The target was a DUF1292 domain-containing protein from Bacillaceae.

Target sequence: MSKPLELDGAKVLVFTKNDTTKLLMVFEEEEGSPREVPITALAIAEYDNDDRFYLFLCDKDWEVQADYLFDSVEESMHFAAKEFGIFEKEWSV

Starting antibody Fv, with heavy (HC) and light (LC) chains each numbered sequentially: VH: EVQLVQSGGGLVKPGGSLRLSCAASGITLNLYEMSWVRQAPGKGLEWVSVIYTSGSTDYADSVKGRFTISRDNSKNTLYLQMNSLRAEDTAVYYCARDTLRRNGYTSLQYWGQGTLVTVSS VL: DIQMTQSPSSLSASVGDRVTITCRASQSIRKALNWYQQKPGKAPKLLIYAASNLKSGVPSRFSGSGSETEFTLTISSLHPDDFATYYCQQDDPFSPITFGQGTKVEIK

The predicted pose of the binder on its target:
């Protein structure tokens, strides 16, 4: 499995494994007919010229399905632990 | 088809306890955030508690320390344990499934039918 | 916590009227605003999510608009089936869920 270097034009700072056998949650999309998209990985990324950080919720193909915006990486990680059970040891550089 | 079927309400004296149940079908309950929302007679909606996919929980200040949200994944069922009940806890209690949309927005898309809890001497 | 204030608290209107309900947040919630319809004795039903997105199966006479702190639910032409109470609800990811106090729509 390849390390994601860039997602949606943002530089990936840290990321989780992408494990399709253990879903973190299900994202629901209402494009046309409603459908469910499993979330299998997280990444924290930043854009050039932005001092804020995106928590990306990704599918099995590392496609970003949803995001949250934080003022710090630490804030992003605390949110991920609370919402998804992703603790510090699960992040890779 | 998603369905949330509730049970467990009733009449209880102040200081008593009840456990509400919300059985889910059509979804795997632990892949969604689940909430309890209550509505006192003639009043508006009040959020009570949430359980996240991680199993972490949050509570409204009015119930913190007295109520416990939980789930049993093998039974696909959400629970609300209500202890030290007070007259002001009298309400219809709804379970609801939160649904994540693009850009992190969520909504309470599916609701149970509601369960009345009456706390009275 | 984020306070949600709806107006009006109630209104009476005739079938065919345009109805507008507003919701104000005590701080910016971007577009994290949902609208629900509730009929007596029934659970709330989601109408609009993320300020302006019509939930599948909801009639197109319902629409939502706004962002930040000011939001509007519009019923373009009131039907008898629209007699209900309407609630706004914020779901900002950094705050506990809160609801507006509700707007009761009565048909003359």
């Amino acid at each position: 499995m390849s390390k994601p270097l860039e997602l949606d034009g943002a530089k990936v700072l840290v990321f989780t494994k992408n494990d399709t056998t253990k879903l973190l949650m299900v994202f629901e999309e209402e494009e046309g007919s409603p459908r469910e998209v499993p979330i299998t990985a997280l990444a924290i990324a930043e854009y050039d010229n932005d001092d804020r950080f995106y928590l990306f919720l990704c599918d099995k193909d590392w496609e970003v399905q949803a995001d949250y915006l934080f003022d710090s990486v630490e804030e992003s990680m605390h949110f991920a632990a609370k919402e998804f059970g992703i603790f510090e040891k699960e992040w890779s550089v | 088809e998603v369905q949330l079927v509730q049970s467990g309400g009733g009449l209880v004296k102040p200081g008593g306890s009840l456990r509400l149940s919300c059985a889910a079908s059509g979804i795997t309950l632990n892949l969604y955030e689940m909430s309890w929302v209550r509505q006192a007679p003639g009043k508006g909606l009040e959020w009570v508690s949430v359980i996240y996919t991680s199993g972490s929980t949050d509570y409204a200040d009015s119930v913190k320390g007295r109520f416990t949200i939980s789930r049993d994944n093998s039974k696909n069922t959400l629970y609300l344990q209500m202890n030290s009940l007070r007259a002001e806890d009298t309400a219809v209690y709804y379970c609801a499934r939160d649904t994540l949309r693009r850009n992190g927005y969520t909504s309470l898309q599916y609701w149970g039918q509601g369960t009345l809890v009456t706390v009275s001497s | 916590d984020i306070q949600m204030t709806q107006s009006p608290s109630s209104l009476s209107a005739s079938v065919g009227d345009r109805v507008t309900i507003t919701c104000r947040a005590s701080q910016s919630i971007r577009k994290a605003l949902n609208w629900y319809q509730q009929k007596p004795g029934k659970a709330p039903k989601l109408l609009i999510y993320a300020a302006s997105n019509l939930k599948s199966g909801v009639p197109s006479r319902f629409s939502g608009s706004g962002s930040e702190t000011e939001f509007t639910l519009t019923i373009s032409s009131l039907h008898p089936d629209d007699f209900a109470t309407y609630y706004c609800q914020q779901d900002d990811p950094f705050s506990p869920i809160t609801f507006g106090q509700g707007t009761k729509v009565e048909i003359k």

All structures and binding outcomes here were predicted by computation, and none was measured.

## Step 1: HC 103 and 106

HC p.Asn103Gly with HC p.Thr106Arg was predicted to be favorable for binding. In CDR-H3, Thr106 had made no lasting contact, whereas arginine formed a salt bridge with target Glu83 and a hydrogen bond to target Tyr68. Gly103, like the asparagine, only skimmed the target strand around Ala66 and Asp67. The new charge pair was the likelier source of the gain, though the substitutions were not separated. Both were carried forward.

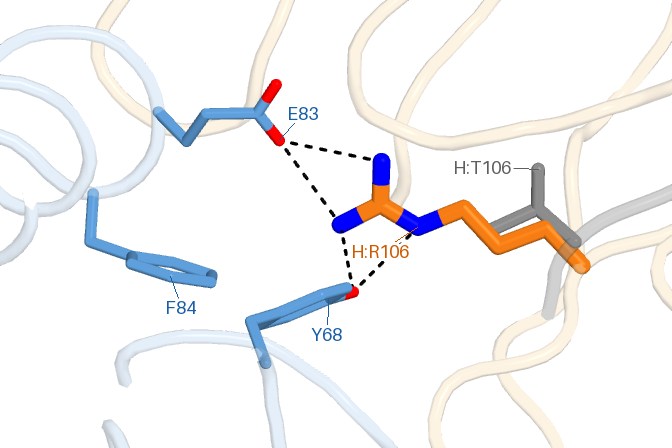
HC p.Thr106Arg near target Tyr68, Glu83 and Phe84, with the old side chain in gray, the new one in orange and target residues in blue. These views use one predicted model apiece and draw its polar contacts as dashes; the discussion ignores those that don't recur across predictions.

## Step 2: HC 33

HC p.Glu33Leu probably made no real difference to predicted affinity. This CDR-H1 glutamate had sat close to the like charge of target Glu83. Leucine removed that pairing but only grazed target Met25 and Glu83, so relieving the apparent repulsion brought no evident benefit. The parent was kept.

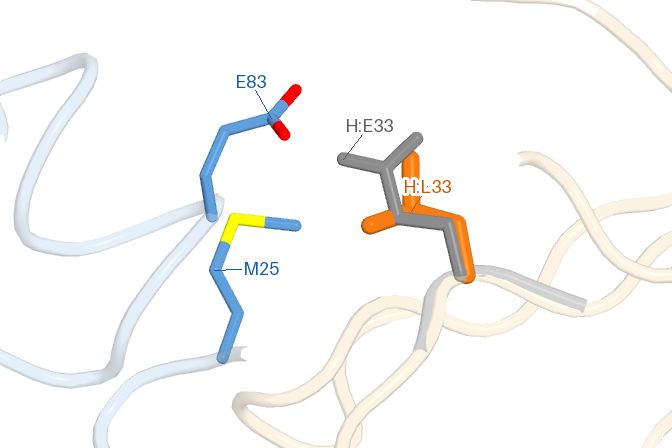
HC p.Glu33Leu beside target Met25 and Glu83.

## Step 3: HC 99

For HC p.Thr99Ser, modelled binding held steady. In CDR-H3, threonine had rested against target Glu28, and serine hydrogen-bonded to it instead. Elsewhere, LC Lys55 lost its salt bridge to target Glu30. Either small hydroxyl side chain seemed to serve, and the parent stayed.

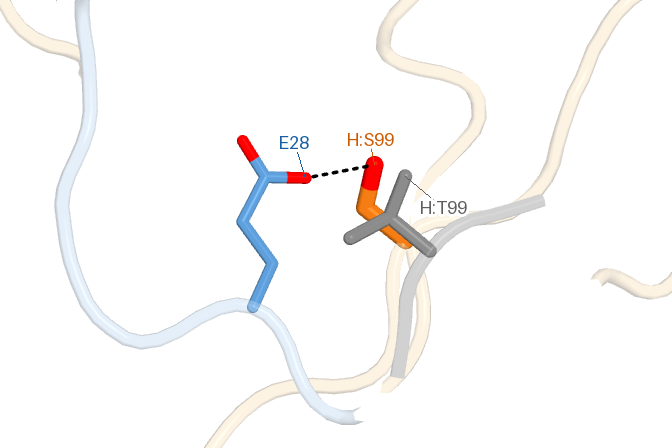
HC p.Thr99Ser beside target Glu28.

## Step 4: HC 56, 98 and 99

Scoring HC p.Ser56Asn, p.Asp98Glu and p.Thr99Lys together suggested much better predicted binding. Lys99 formed a salt bridge with target Glu28, supplying a charge that threonine and serine had lacked. Asn56 in CDR-H2 kept the serine's hydrogen bond to the target Lys82 backbone, and neither acid at HC 98 made steady contact.

CDR-H3 also engaged the target differently. HC Leu100 reached target Tyr68, while HC Arg102 and Gly104 hydrogen-bonded to the backbones of target Gln65 and Asp67. In exchange, the HC Leu100 backbone bond to target Glu28, the HC Arg106 bond to target Tyr68 and the HC Asp58 salt bridge to target Lys82 dropped out. Lysine was a plausible contributor, but the gain belonged to the set, which became the parent.

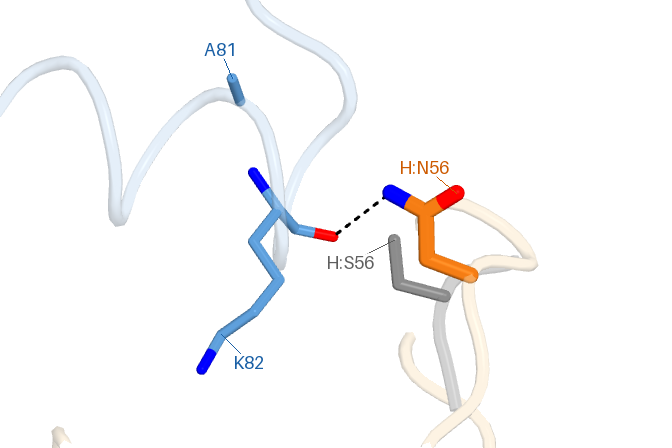
HC p.Ser56Asn beside target Ala81 and Lys82.

## Step 5: LC 93

LC p.Pro93Ile left the antibody a stronger predicted binder. This CDR-L3 proline had lain against target Phe79 alone, while isoleucine also reached target Tyr68 and Phe70. The branched hydrocarbon probably covered this aromatic patch more fully, outweighing a lost contact between LC Arg30 and target Leu69. Ile93 was carried forward.

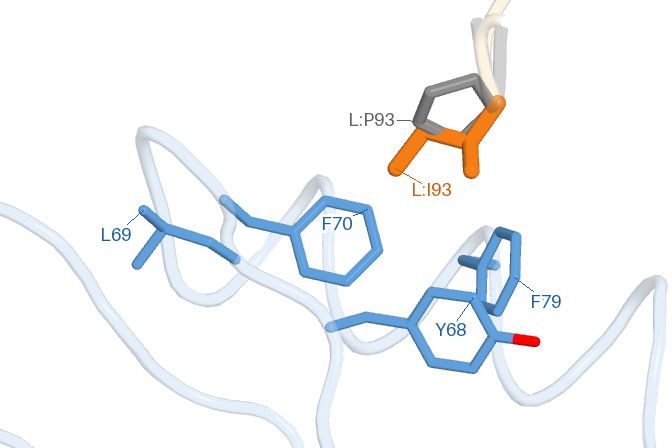
LC p.Pro93Ile among target Tyr68, Leu69, Phe70 and Phe79.

## Step 6: LC 93

By the model's reckoning, the LC p.Ile93Ser variant was a weaker binder than the parent. Serine retained target Phe79 but gave up Tyr68 and Phe70, and HC Ser54 lay less closely against target Glu83. Together with the proline result, this suggested that the aromatic patch rewarded nonpolar reach. Isoleucine stayed.

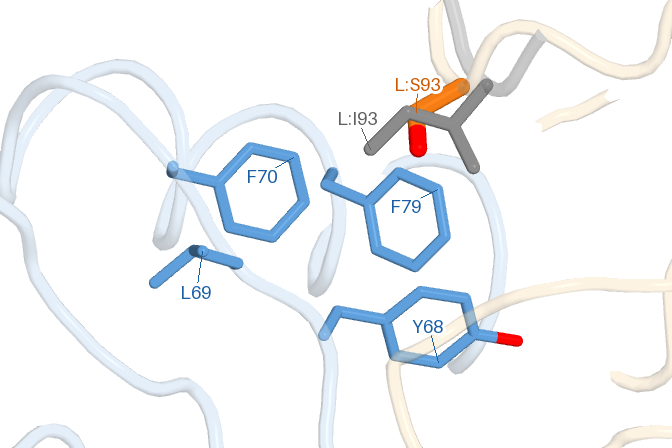
LC p.Ile93Ser among target Tyr68, Leu69, Phe70 and Phe79.

## Step 7: HC 31, 101 and 104

The combination of HC p.Leu31Arg, p.Arg101Tyr and p.Gly104Leu was predicted to be strongly unfavorable. In CDR-H1, Arg31 kept contact with target Leu23 and gained a salt bridge to target Glu36, but lost the leucine's packing and backbone hydrogen bond with target Val26. Tyr101 could not reproduce the arginine's salt bridge to target Glu30. Leu104 settled against target Phe27 and Tyr68 but lacked glycine's backbone bond to target Asp67.

The pose shifted, and CDR-H2 lost contacts with target Lys82 and Glu83. The new interactions apparently did not repay these losses, though no single substitution could be blamed. None was kept.

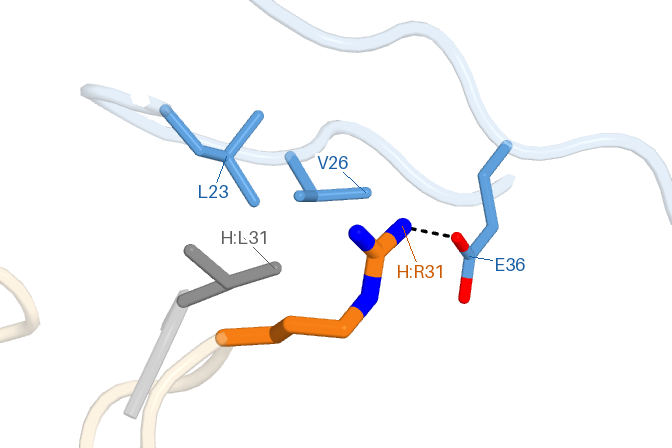
HC p.Leu31Arg near target Leu23, Val26 and Glu36.

## Step 8: HC 26

HC p.Gly26Ala probably brought no real change in predicted affinity. Both residues only brushed target Glu36 from the edge of CDR-H1, so the added methyl group had little to engage. The parent was retained.

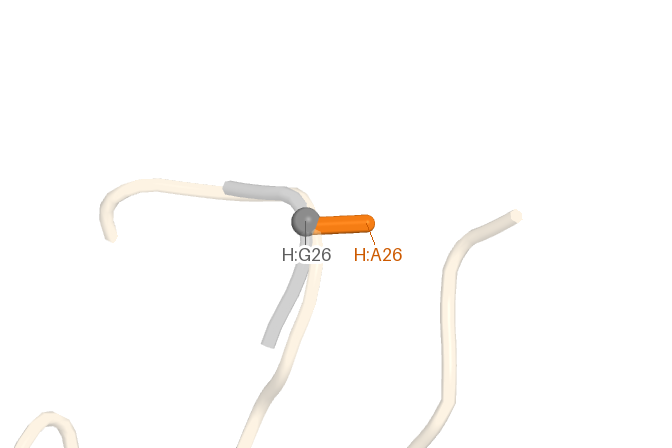
HC p.Gly26Ala, with no target residue close enough to be drawn.

## Step 9: HC 100, LC 30 and 49

For HC p.Leu100Lys with LC p.Arg30Gly and LC p.Tyr49Leu, computed binding was far lower. Leu100 had nestled among target Met25, Phe27, Ala66 and Tyr68. Lysine still lay along Met25 and Phe27 and hydrogen-bonded to Tyr68, but lost Ala66, and the bond between HC Gly104 and target Asp67 disappeared.

The LC substitutions, in CDR-L1 and the framework, removed only glancing contacts with target Leu69 and Glu30, respectively. A charge in the largely nonpolar Leu100 site was therefore the leading suspect, although it was not tested alone. The parent stood.

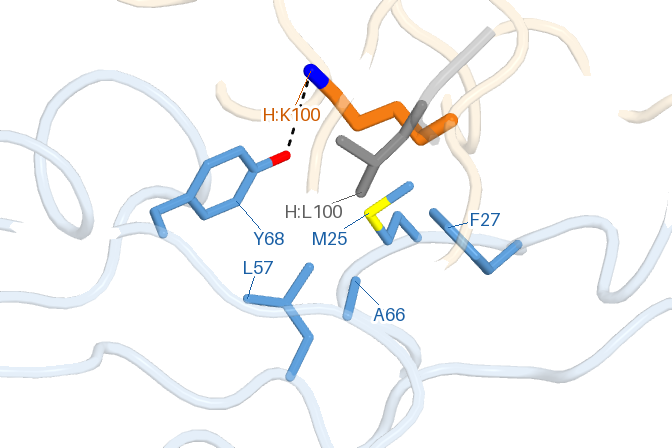
HC p.Leu100Lys among target Met25, Phe27, Leu57, Ala66 and Tyr68.

## Step 10: HC 104 and LC 49

Scoring HC p.Gly104Arg with LC p.Tyr49Leu pointed to much poorer predicted binding. Arg104 formed a salt bridge with target Asp67, hydrogen-bonded to target Tyr54 and lay against target Leu69. However, it lost glycine's backbone bond to Asp67 and approached the positive charge of target Arg52. LC Leu49 again lost the tyrosine's faint contact with target Glu30.

Glycine may have allowed a close backbone approach that larger residues hindered, but a cost from Leu49 could not be excluded. Neither substitution was carried forward.

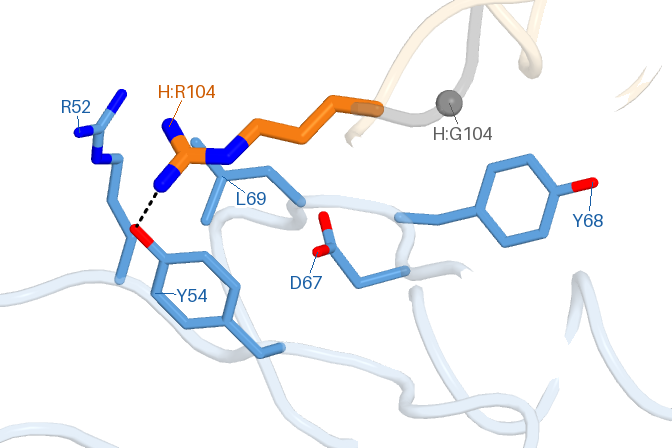
HC p.Gly104Arg near target Arg52, Tyr54, Asp67, Tyr68 and Leu69.

## Step 11: HC 32 and 97, LC 93

HC p.Tyr32Ser, HC p.Arg97Leu and LC p.Ile93Leu left the antibody a far weaker predicted binder. In CDR-H1, Tyr32 had covered target Val26 and hydrogen-bonded to target Glu36, while Arg97 in CDR-H3 had paired with target Glu28. Neither replacement held any steady contact. LC Leu93 kept target Tyr68 and Phe79 but missed Phe70. Each substitution removed something, so the cost could not be apportioned. The parent was kept.

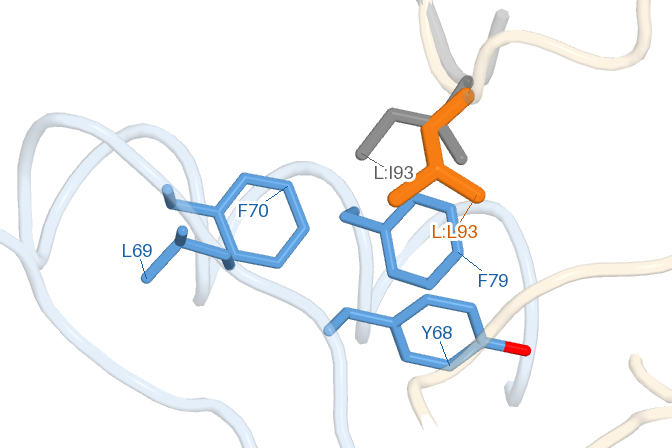
LC p.Ile93Leu among target Tyr68, Leu69, Phe70 and Phe79.

## Step 12: HC 106

The HC p.Arg106Leu variant was modelled as a much weaker binder than the parent. Leucine lost the salt bridge to target Glu83 and only grazed target Tyr68. More distant contacts also went, including the HC Tyr32 hydrogen bond to target Glu36. This lone substitution supported the reading of step 1 that a long, positive side chain here helped anchor the antibody. Arginine stayed.

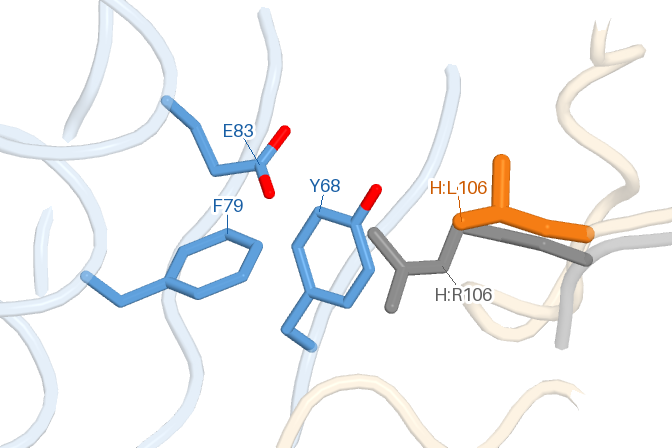
HC p.Arg106Leu near target Tyr68, Phe79 and Glu83.

## Step 13: HC 26 and LC 94

HC p.Gly26Ala with LC p.Phe94Ser had no clear effect on predicted binding. Ala26 again only skimmed target Glu36. In CDR-L3, Phe94 had leaned on target Phe70 and Glu75, and serine lost both contacts. Their loss came at no evident cost, which suggested that they mattered less than those of neighboring LC Ile93. The parent was unchanged.

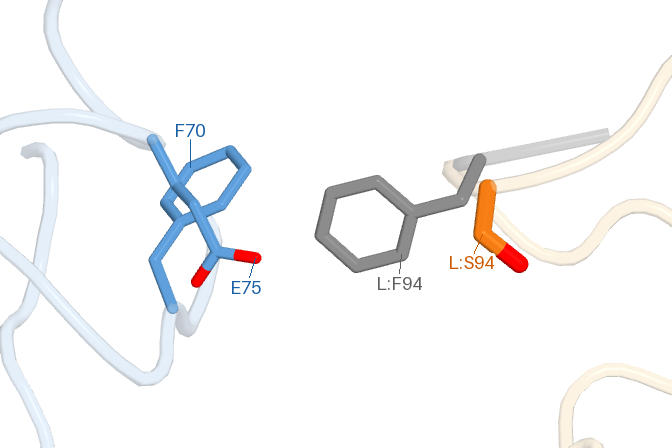
LC p.Phe94Ser near target Phe70 and Glu75.

## Step 14: HC 32, 100 and 104

HC p.Tyr32Ala, p.Leu100Glu and p.Gly104Leu together probably caused a large loss in predicted affinity. Ala32 gave up target Val26 and Glu36. Glu100 kept just a slight contact with target Phe27, leaving the leucine's nonpolar site largely unused. Leu104 lost the backbone bond to target Asp67 and this time found no steady partner. HC Arg97 also lost its salt bridge to target Glu28. A carboxylate seemed ill suited to a nonpolar site on an acidic target, but any of the substitutions could have contributed. None was kept.

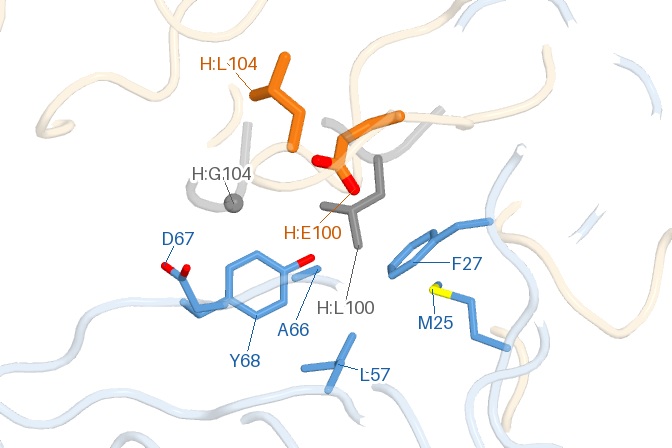
HC p.Leu100Glu and p.Gly104Leu near target Met25, Phe27, Leu57, Ala66, Asp67 and Tyr68.

## Step 15: HC 54

For HC p.Ser54Val, predicted binding was far lower. This CDR-H2 serine had hydrogen-bonded to the backbones of target Lys82 and Glu83 at the end of a helix. Valine lay against target Glu83, Phe84 and Gly85 but made neither bond. Backbone-directed bonds from HC Asn56 to target Ala81 and from HC Leu31 to target Val26 also vanished. Helix ends expose carbonyl groups, which a small hydroxyl side chain probably satisfied better than a branched hydrocarbon could. Serine stayed.

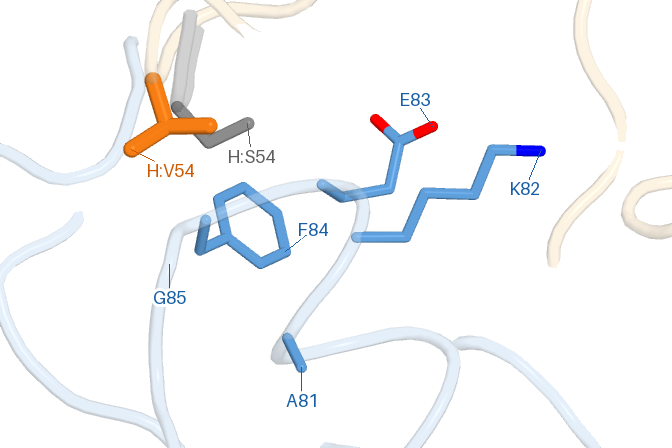
HC p.Ser54Val near target Ala81, Lys82, Glu83, Phe84 and Gly85.

## The resulting design

The best design was the parent established in step 5. It carried HC p.Ser56Asn, p.Asp98Glu, p.Thr99Lys, p.Asn103Gly and p.Thr106Arg, plus LC p.Pro93Ile. It was predicted, with a confidently modelled interface, to bind far better than the starting antibody.

Final sequence: VH: EVQLVQSGGGLVKPGGSLRLSCAASGITLNLYEMSWVRQAPGKGLEWVSVIYTSGNTDYADSVKGRFTISRDNSKNTLYLQMNSLRAEDTAVYYCAREKLRRGGYRSLQYWGQGTLVTVSS VL: DIQMTQSPSSLSASVGDRVTITCRASQSIRKALNWYQQKPGKAPKLLIYAASNLKSGVPSRFSGSGSETEFTLTISSLHPDDFATYYCQQDDIFSPITFGQGTKVEIK

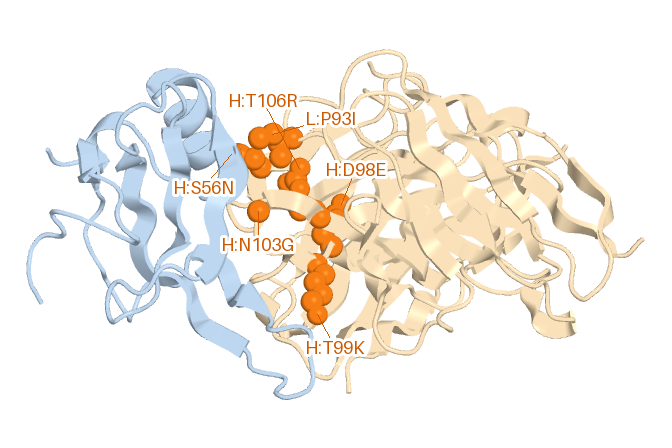
The final complex, with the target in pale blue, the binder in pale orange and side chains that differ from the start as orange spheres.

## What the target wanted

Substitutions made alone gave the firmest guidance. The predictions favored arginine at HC 106 facing target Glu83, serine at HC 54 bonding to the helix end, and isoleucine at LC 93 spanning target Tyr68, Phe70 and Phe79.

With less certainty, since these positions changed in groups, they favored positive side chains at HC 97 and 99 for target Glu28 and at HC 101 for target Glu30. They also favored leucine at HC 100 in the site around target Met25 and Phe27, glycine at HC 104 against the target Asp67 backbone, and HC Leu31 and Tyr32 over target Val26. HC 26, HC 33 and LC 94 tolerated the replacements tried, without gain.

The predictions argued against nonpolar replacements at HC 54 or 106 and a small polar residue at LC 93, and more tentatively against charge at HC 100 or bulk at HC 104. New salt bridges did not rescue variants that lost backbone hydrogen bonds, so the models favored adding positive charge where it left those bonds to the target largely intact.